The target is the HigA family addiction module antidote protein from the Terrabacteria group, possibly a single domain of it.

Target sequence: MSTERRLSPIHPGKILNEEFLVPMQVSQYRLAKEMGVDATRIHSIVKGKRAITAETALLLGRFFGNSPGFWMGLQSQYDLEVAQDRLSESYPIGTETDRSGWVQAG

Starting binder sequence: MSSSELREFVKEILSDEEIAQKFLEKSGGNPEAFRNLLFDEAYKKIKAIEPPSPEDENELLEIADEEVEKFLKSQ

This is the structural model for those sequences.
């Protein structure tokens, strides 16, 4: 029996960069300038080293014209998937539940 | 501007011991604050020569991140 492993969690910074900044040809520096934050903060988000906070989500929503809830939702999903992966590593076969279904007994 | 030219601006700033020490003091040793100071200084120098493209701006952020990590590990 095999447990199918979930795809790696997608940090919201990847979505920000690949689905918004790159297609719009907006640099991280320019986004940061319009948001009134340090460019290194945006860079850290894009690199997956910093979470999107509620304040950042509000500023992103203002800049892109989308819901701050979109950004918060991406962050929440990422946090949930990271936590789920950590729990899977800490509770071996017999106590683990993954996204493919309920516990599978060998 | 090429990635190696951008990196040389960053390396030159860090090789200036007086500037690097000032950044350490201003940042209080915080790597994120140090990176921000380094990026801003490099950006200013580059802008004085020619306006950076969006690609240059993104690359400079990456280079600053890498070079600060190297610099702080060597301290």
């Amino acid at each position: 029996m095999s447990t199918e492993r979930r795809l790696s969690p997608i940090h919201p910074g990847k979505i920000l960069n690949e689905e918004f900044l790159v297609p719009m040809q907006v640099s991280q520096y320019r986004l940061a300038k319009e948001m009134g934050v340090d460019a290194t903060r945006i860079h850290s988000i894009v690199k997956g080293k910093r979470a999107i906070t509620a304040e950042t989500a509000l500023l992103l929503g203002r800049f892109f014209g989308n819901s701050p809830g979109f950004w918060m939702g991406l962050q929440s999903q990422y946090d949930l998937e990271v936590a789920q992966d950590r729990l899977s590593e800490s509770y071996p076969i017999g106590t683990e539940t993954d996204r493919s279904g309920w516990v599978q007994a060998g | 501007m090429s990635s190696s030219e951008l990196r040389e601006f960053v390396k030159e700033i860090l090789s200036d011991e007086e500037i690097a020490q000032k950044f350490l003091e201003k940042s209080g040793g915080n790597p994120e604050a140090f990176r921000n100071l380094l990026f801003d200084e490099a950006y200013k120098k580059i802008k004085a020569i020619e306006p950076p493209s969006p690609e240059d701006e993104n690359e400079l952020l990456e280079i600053a991140d890498e070079e600060v990590e190297k610099f702080l590990k060597s301290q």

All structures and binding outcomes here are computed predictions, and none has been measured.

Problem: What does Glu32→Tyr + Phe39→His + Glu62→Asp do to the starting binder?

Solution: Predicted affinity decreases sharply, and the model cannot place the candidate reliably. In the binder's third helix, Glu32 forms a salt bridge with target Arg50 and Phe39 rests against target Tyr29. In its fourth, Glu62 bonds to target His43 and Lys47. The substitutions remove a charge, make a ring more polar and shorten an acid, and any could be responsible. The starting design remains the parent sequence.

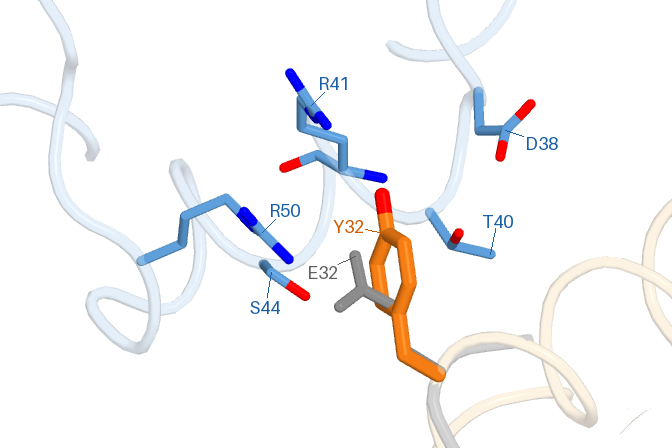
Glu32→Tyr is overlaid on the parent's pose near target Ser44 and Arg50, with the old side chain gray, the new one orange and target residues blue. In every panel, a dashed line is a polar contact in that particular model; the discussion ignores those that don't recur across predictions.

Problem: How does the binder respond to Tyr43→Glu?

Solution: There is a large decrease in predicted affinity. Binder Tyr43, on the third helix, lies against target Tyr29, whereas the glutamate candidate has no dependable bound structure. A flexible, charged side chain probably cannot replace the broad aromatic surface covering that ring.

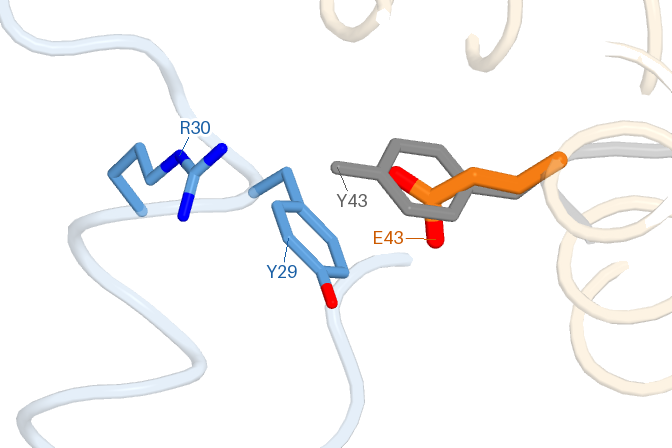
Tyr43→Glu is overlaid on the parent's pose beside target Tyr29 and Arg30.

Problem: What follows from Leu61→Thr in the fourth helix?

Solution: Predicted affinity decreases steeply, leaving the binding mode uncertain. Binder Leu61 nestles among target Gln28, Ala39, Thr40 and His43, all helical residues. Threonine is shorter, more polar and less suited to a helix, so it likely fills this space poorly.

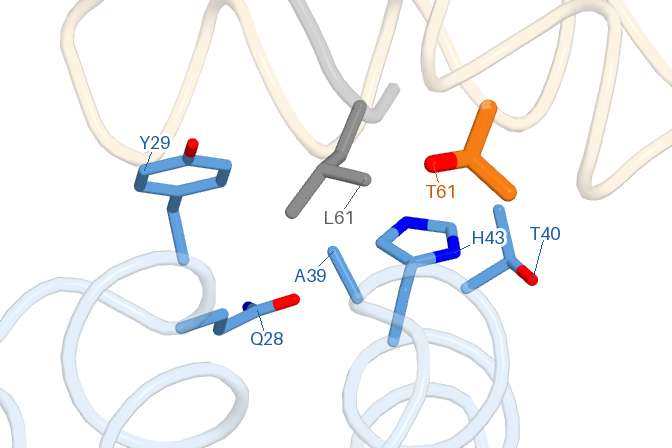
Leu61→Thr is shown with target Gln28, Ala39, Thr40 and His43.

Problem: How does a candidate with Asn58→Leu + Leu61→Ala + Glu62→Asp fare?

Solution: Its predicted affinity decreases greatly, and no convincing complex emerges. Binder Asn58 touches target Ser27 and hydrogen-bonds to the backbone of target Gln28, a bond that a leucine side chain cannot make. Alanine strips away most of Leu61's bulk, while aspartate shortens the reach toward target His43 and Lys47. These effects cannot be separated.

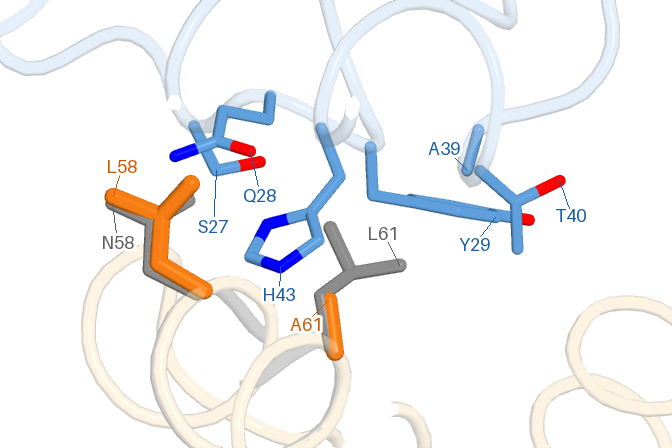
Asn58→Leu + Leu61→Ala is overlaid on the parent's pose near target Ser27, Gln28, Ala39 and His43.

Problem: What is the effect of Phe39→Ala?

Solution: Predicted affinity decreases. Alanine loses the phenylalanine's contact with target Tyr29 and finds no lasting partner. Binder Asn36, Asp40 and Pro54 gain contacts with target Ala39, Tyr29 and Gln25, respectively, but binder Glu57, Leu61 and Asp65 lose their packing against target Tyr29, Thr40 and His43. The ring seems to help seat the wider interface.

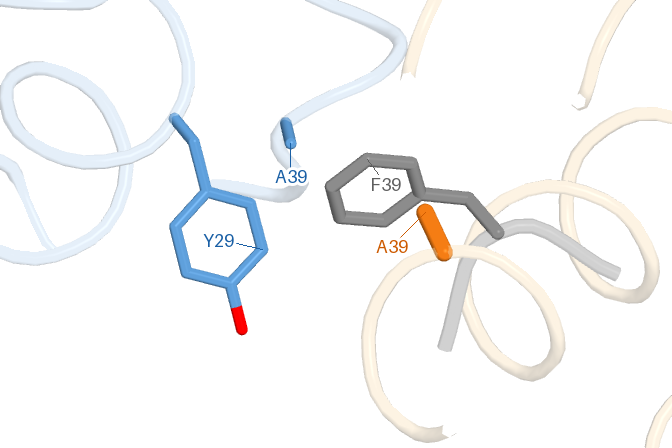
Binder Phe39→Ala appears beside target Tyr29 and Ala39.

Problem: What happens with Phe39→Trp + Tyr43→Leu + Asn58→Leu?

Solution: The candidate shows a large decrease in predicted affinity and cannot be positioned with confidence. Both binder rings that meet target Tyr29 change, one growing and the other becoming aliphatic, and position 58 gives up the amide that bonds to target Gln28. Hydrophobicity alone may be insufficient here, though no single substitution can be blamed.

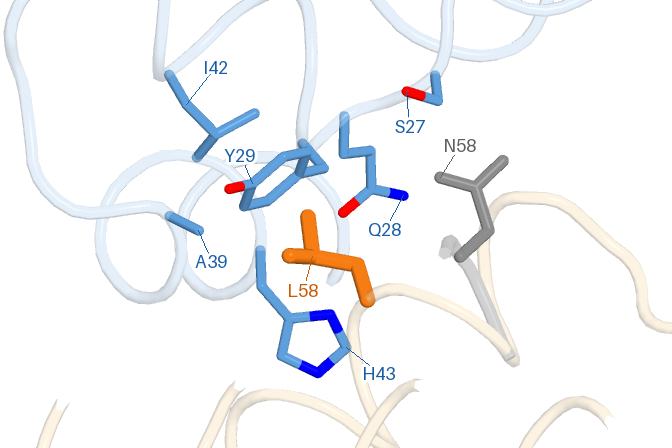
Asn58→Leu is shown near target Ser27, Gln28 and Tyr29.

Problem: How does Glu57→Val affect the binder?

Solution: Predicted affinity decreases sharply, with no trustworthy pose. From the fourth helix, binder Glu57 hydrogen-bonds to target Ser27, lies along Tyr29 and forms a salt bridge with Arg30. Valine's short, nonpolar side chain can make neither polar interaction, which plausibly explains the loss.

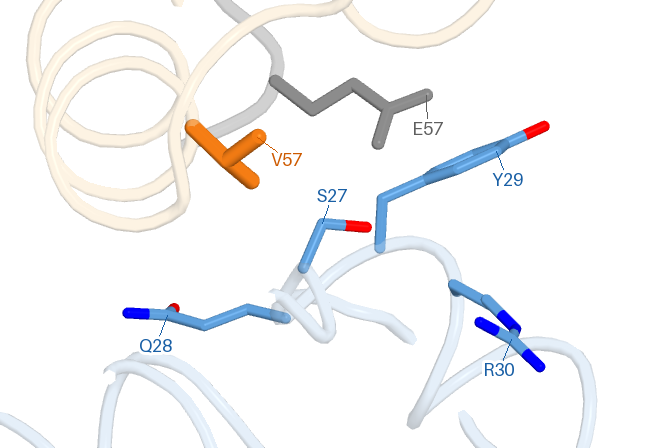
Glu57→Val is shown with target Ser27, Tyr29 and Arg30.

Problem: What comes of Glu32→Tyr + Tyr43→Phe + Asp65→Tyr?

Solution: Again predicted affinity decreases greatly, and the complex is poorly defined. Binder Asp65, in the fourth helix, touches target His43 and pairs with Lys49. Bulky, neutral tyrosines replace both this acid and the one facing target Arg50. Phenylalanine keeps the ring at binder position 43, but this combination cannot show whether the hydroxyl matters.

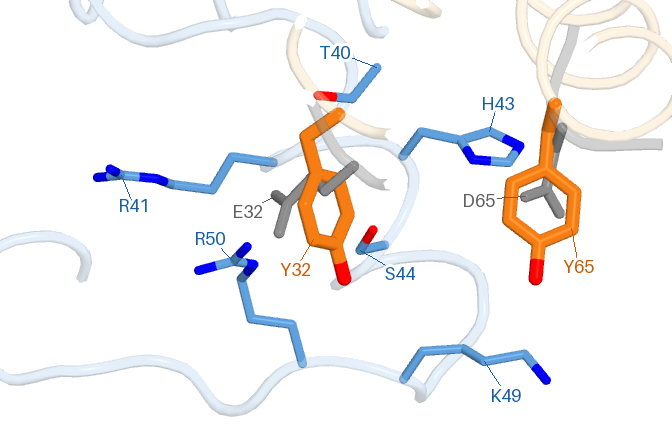
Glu32→Tyr + Asp65→Tyr is shown near target His43, Lys49 and Arg50.

Problem: Where does Leu61→Val + Glu62→Gln + Asp65→Tyr leave the design?

Solution: The result is a steep decrease in predicted affinity, without a reliable bound arrangement. Valine shortens the side chain that reaches target Ala39 and His43, and the other substitutions remove the charges paired with target Lys47 and Lys49. The result agrees with the sensitivity of binder position 61 to threonine, although all of these changes may contribute.

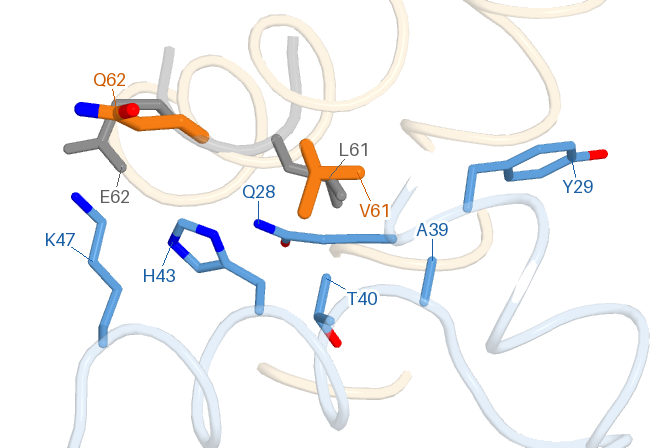
Leu61→Val + Glu62→Gln is shown with target Gln28, Ala39, His43 and Lys47.

Problem: What does Asn36→Gln do in the third helix?

Solution: Predicted affinity increases. Binder Asn36 only rests against target Asp38. Glutamine keeps that contact, packs against target Thr40 and hydrogen-bonds to its side chain and to the backbone of Ala39 and Thr40. Binder Arg35 also comes to touch Thr40. The extra methylene apparently brings the amide within reach of polar groups at the start of this target helix. This candidate becomes the parent sequence.

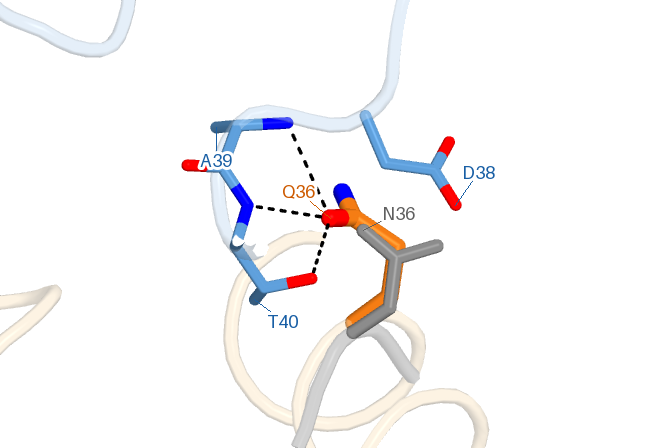
Asn36→Gln is shown beside target Asp38, Ala39 and Thr40.

Problem: How does the design fare with Asp65→Glu?

Solution: Its predicted affinity increases, and the substitution is carried forward. Glutamate keeps aspartate's contacts with target His43 and Lys49 and adds a salt bridge to Lys47. Elsewhere, binder Glu32 gains a hydrogen bond to target Ser44 and binder Glu62 packs against target Lys47, while binder Arg35 leaves target Thr40. Glutamate may fit this patch better and generally suits helices better than aspartate, so the new salt bridge need not be the cause.

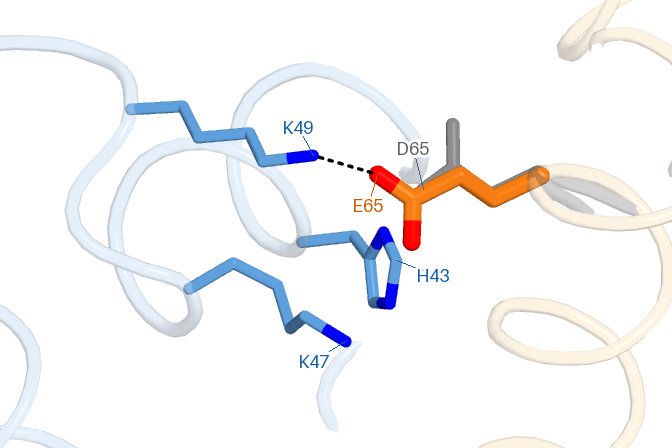
Asp65→Glu is shown with target His43, Lys47 and Lys49.

Problem: What is the consequence of Glu57→Gln?

Solution: Predicted affinity decreases by a wide margin. Glutamine preserves the hydrogen bond to target Ser27 and the packing against Ser27 and Tyr29, but loses both the salt bridge and the packing with Arg30. Since the two side chains are nearly the same shape, this points to the negative charge as essential, consistent with the valine result.

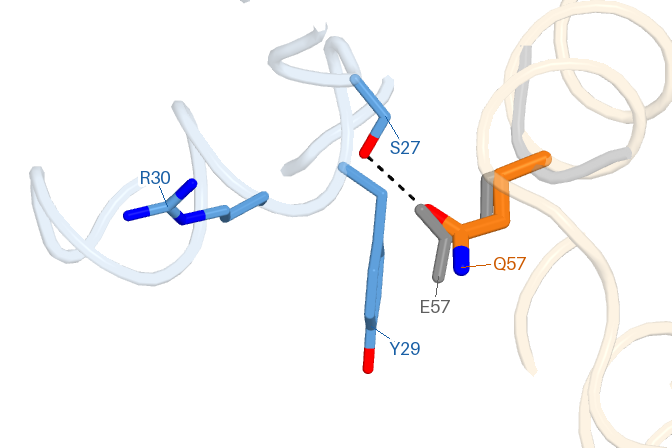
Glu57→Gln is shown near target Ser27, Tyr29 and Arg30.

Problem: How does the parent sequence respond to Arg35→Lys + Gln36→Arg + Glu62→Ala?

Solution: A large decrease in predicted affinity follows, and the model settles on no firm pose. The substitutions alter binder Arg35, which hydrogen-bonds to target Ser44, replace the amide bonded to target Ala39 and Thr40, and remove the acid serving target His43 and Lys47. The added positive charge may also suit this largely basic surface poorly, but the individual costs are unknown.

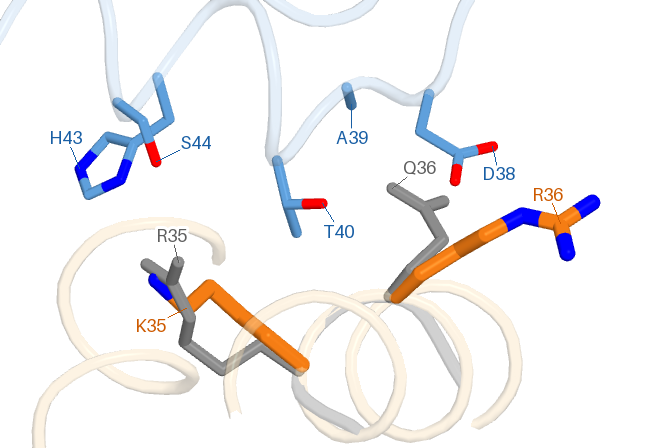
Gln36→Arg + Arg35→Lys is overlaid on the parent's pose near target Asp38, Thr40 and Ser44.

Problem: What results from Glu32→Asn + Arg35→Gly + Leu61→Tyr?

Solution: Predicted affinity decreases heavily, and the candidate's placement is unresolved. Binder Glu32 contacts target Thr40, Ser44 and Arg50, and asparagine has less reach and no charge. Glycine removes Arg35's bond to target Ser44 and may loosen the helix, while tyrosine may crowd the space Leu61 fills. Any of these could account for the result.

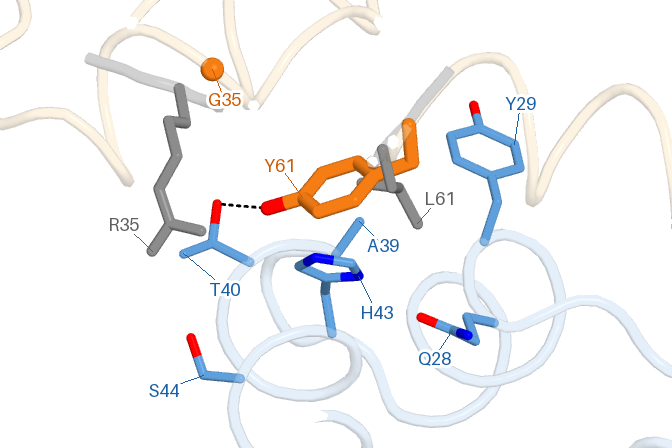
Leu61→Tyr + Arg35→Gly is shown near target Gln28, Thr40, His43 and Ser44.

Problem: What does Ile19→Leu + Lys22→Glu + Glu57→Gln do?

Solution: Here predicted affinity decreases sharply. Binder positions 19 and 22, in the second helix, make no persistent contact with the target before or after. Gln57 again loses target Arg30, and binder Leu61 slips away from target Thr40. Glu57→Gln alone causes a large drop, so it is probably the main cause, and the other substitutions do not rescue it.

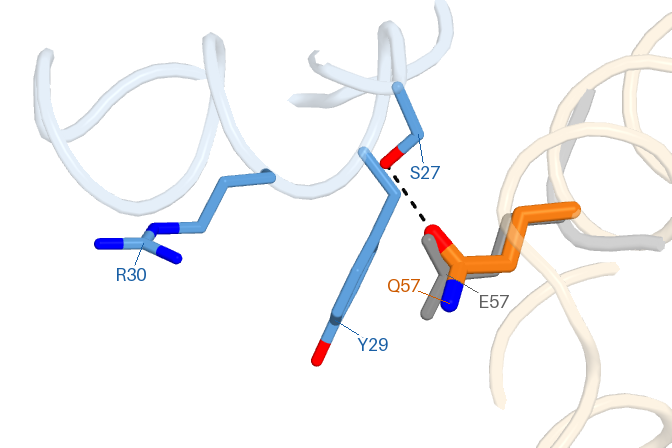
Glu57→Gln is drawn with target Ser27, Tyr29 and Arg30.

Problem: How does Ile13→Val + Arg35→Gln + Asp56→Glu turn out?

Solution: Predicted affinity increases, making this candidate the parent sequence. Binder position 35 trades its hydrogen bond to target Ser44 for packing against Thr40, which binder Leu61 no longer touches. Positions 13 and 56, in the binder's first and fourth helices, have no steady target partner either way. The contacts do not clearly explain the gain. Less positive charge or a steadier binder fold might help, but no substitution can be singled out.

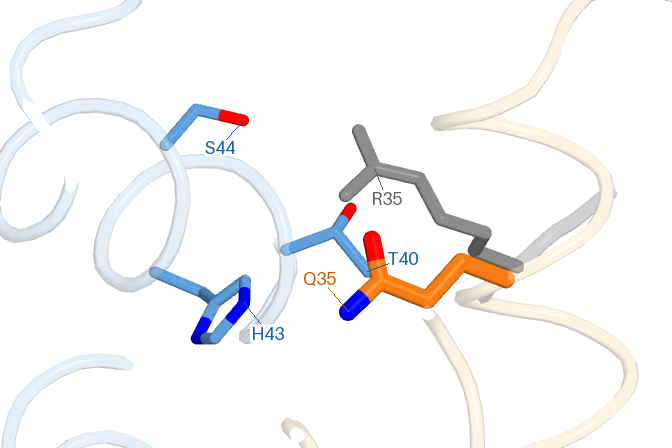
Arg35→Gln is shown beside target Thr40, His43 and Ser44.

Problem: What happens on making Glu65→Leu?

Solution: Predicted affinity is essentially unchanged, and the parent sequence stays. Binder Glu65 hydrogen-bonds to target His43 and forms salt bridges with Lys47 and Lys49, whereas leucine simply packs against His43. Those salt bridges therefore appear dispensable, perhaps because nonpolar contact and leucine's preference for helices compensate.

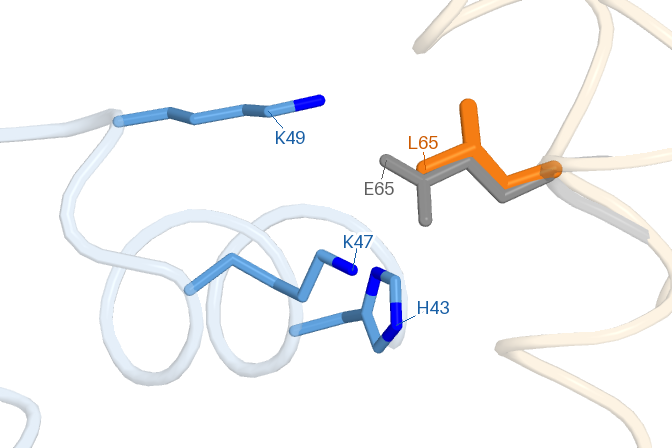
Glu65→Leu is shown with target His43, Lys47 and Lys49.

Problem: What happens on making Glu65→Arg?

Solution: Predicted affinity decreases greatly. Arginine also packs against target His43 and loses glutamate's polar bonds, and binder Gln36 loses a hydrogen bond to target Thr40. Because leucine gives up the same salt bridges at no evident cost, the likelier cause is repulsion from target Lys47 and Lys49.

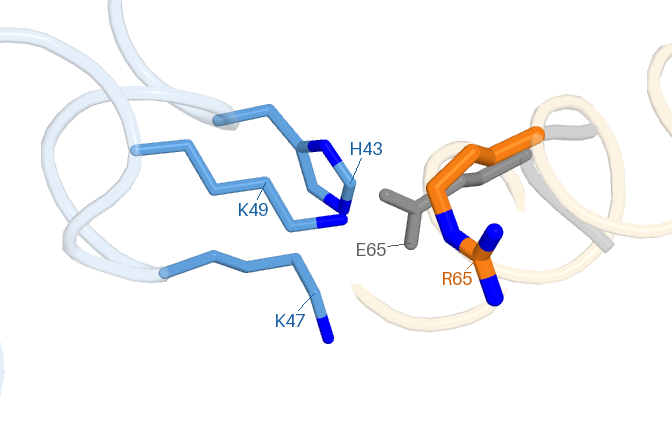
Glu65→Arg is shown with target His43, Lys47 and Lys49.

The best design overall carries Ile13→Val + Arg35→Gln + Asn36→Gln + Asp56→Glu + Asp65→Glu. Its interface is modelled confidently, and its predicted affinity is far above that of the starting binder.

Final binder sequence: MSSSELREFVKEVLSDEEIAQKFLEKSGGNPEAFQQLLFDEAYKKIKAIEPPSPEEENELLEIAEEEVEKFLKSQ

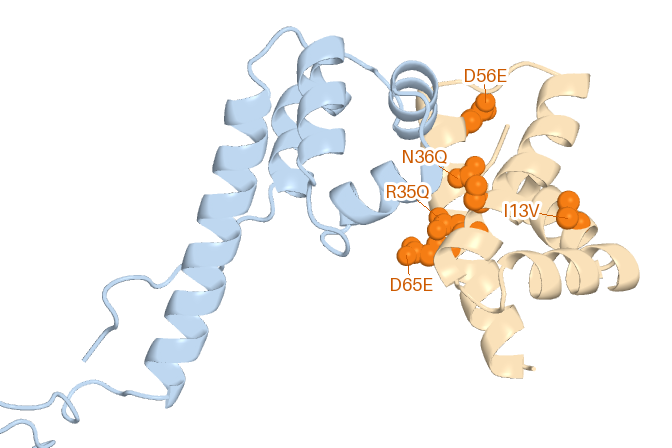
The whole final complex is shown with the target pale blue, the binder pale orange and the side chains that differ from the start as orange spheres.

Against this target, the predictions favor nonpolar packing flanked by acids, presented by the binder's third and fourth helices. Binder Phe39 and Tyr43 supply rings against target Tyr29, and Leu61 fits against target Ala39 and His43. Binder Glu57 supplies the negative charge for target Arg30, and glutamine at 36 reaches target Ala39 and Thr40 better than asparagine does. At binder position 65, glutamate and leucine do about equally well.

Binder Glu32, Asn58 and Glu62, facing target Arg50, Gln28 and Lys47 respectively, seem worth keeping, though they are only ever changed in combinations. The same caution applies to Gln35, which arrives together with Val13 and Glu56. The predictions disfavor removing the rings at 39 or 43, a small polar residue at 61, a neutral residue at 57 and a positive charge at 65.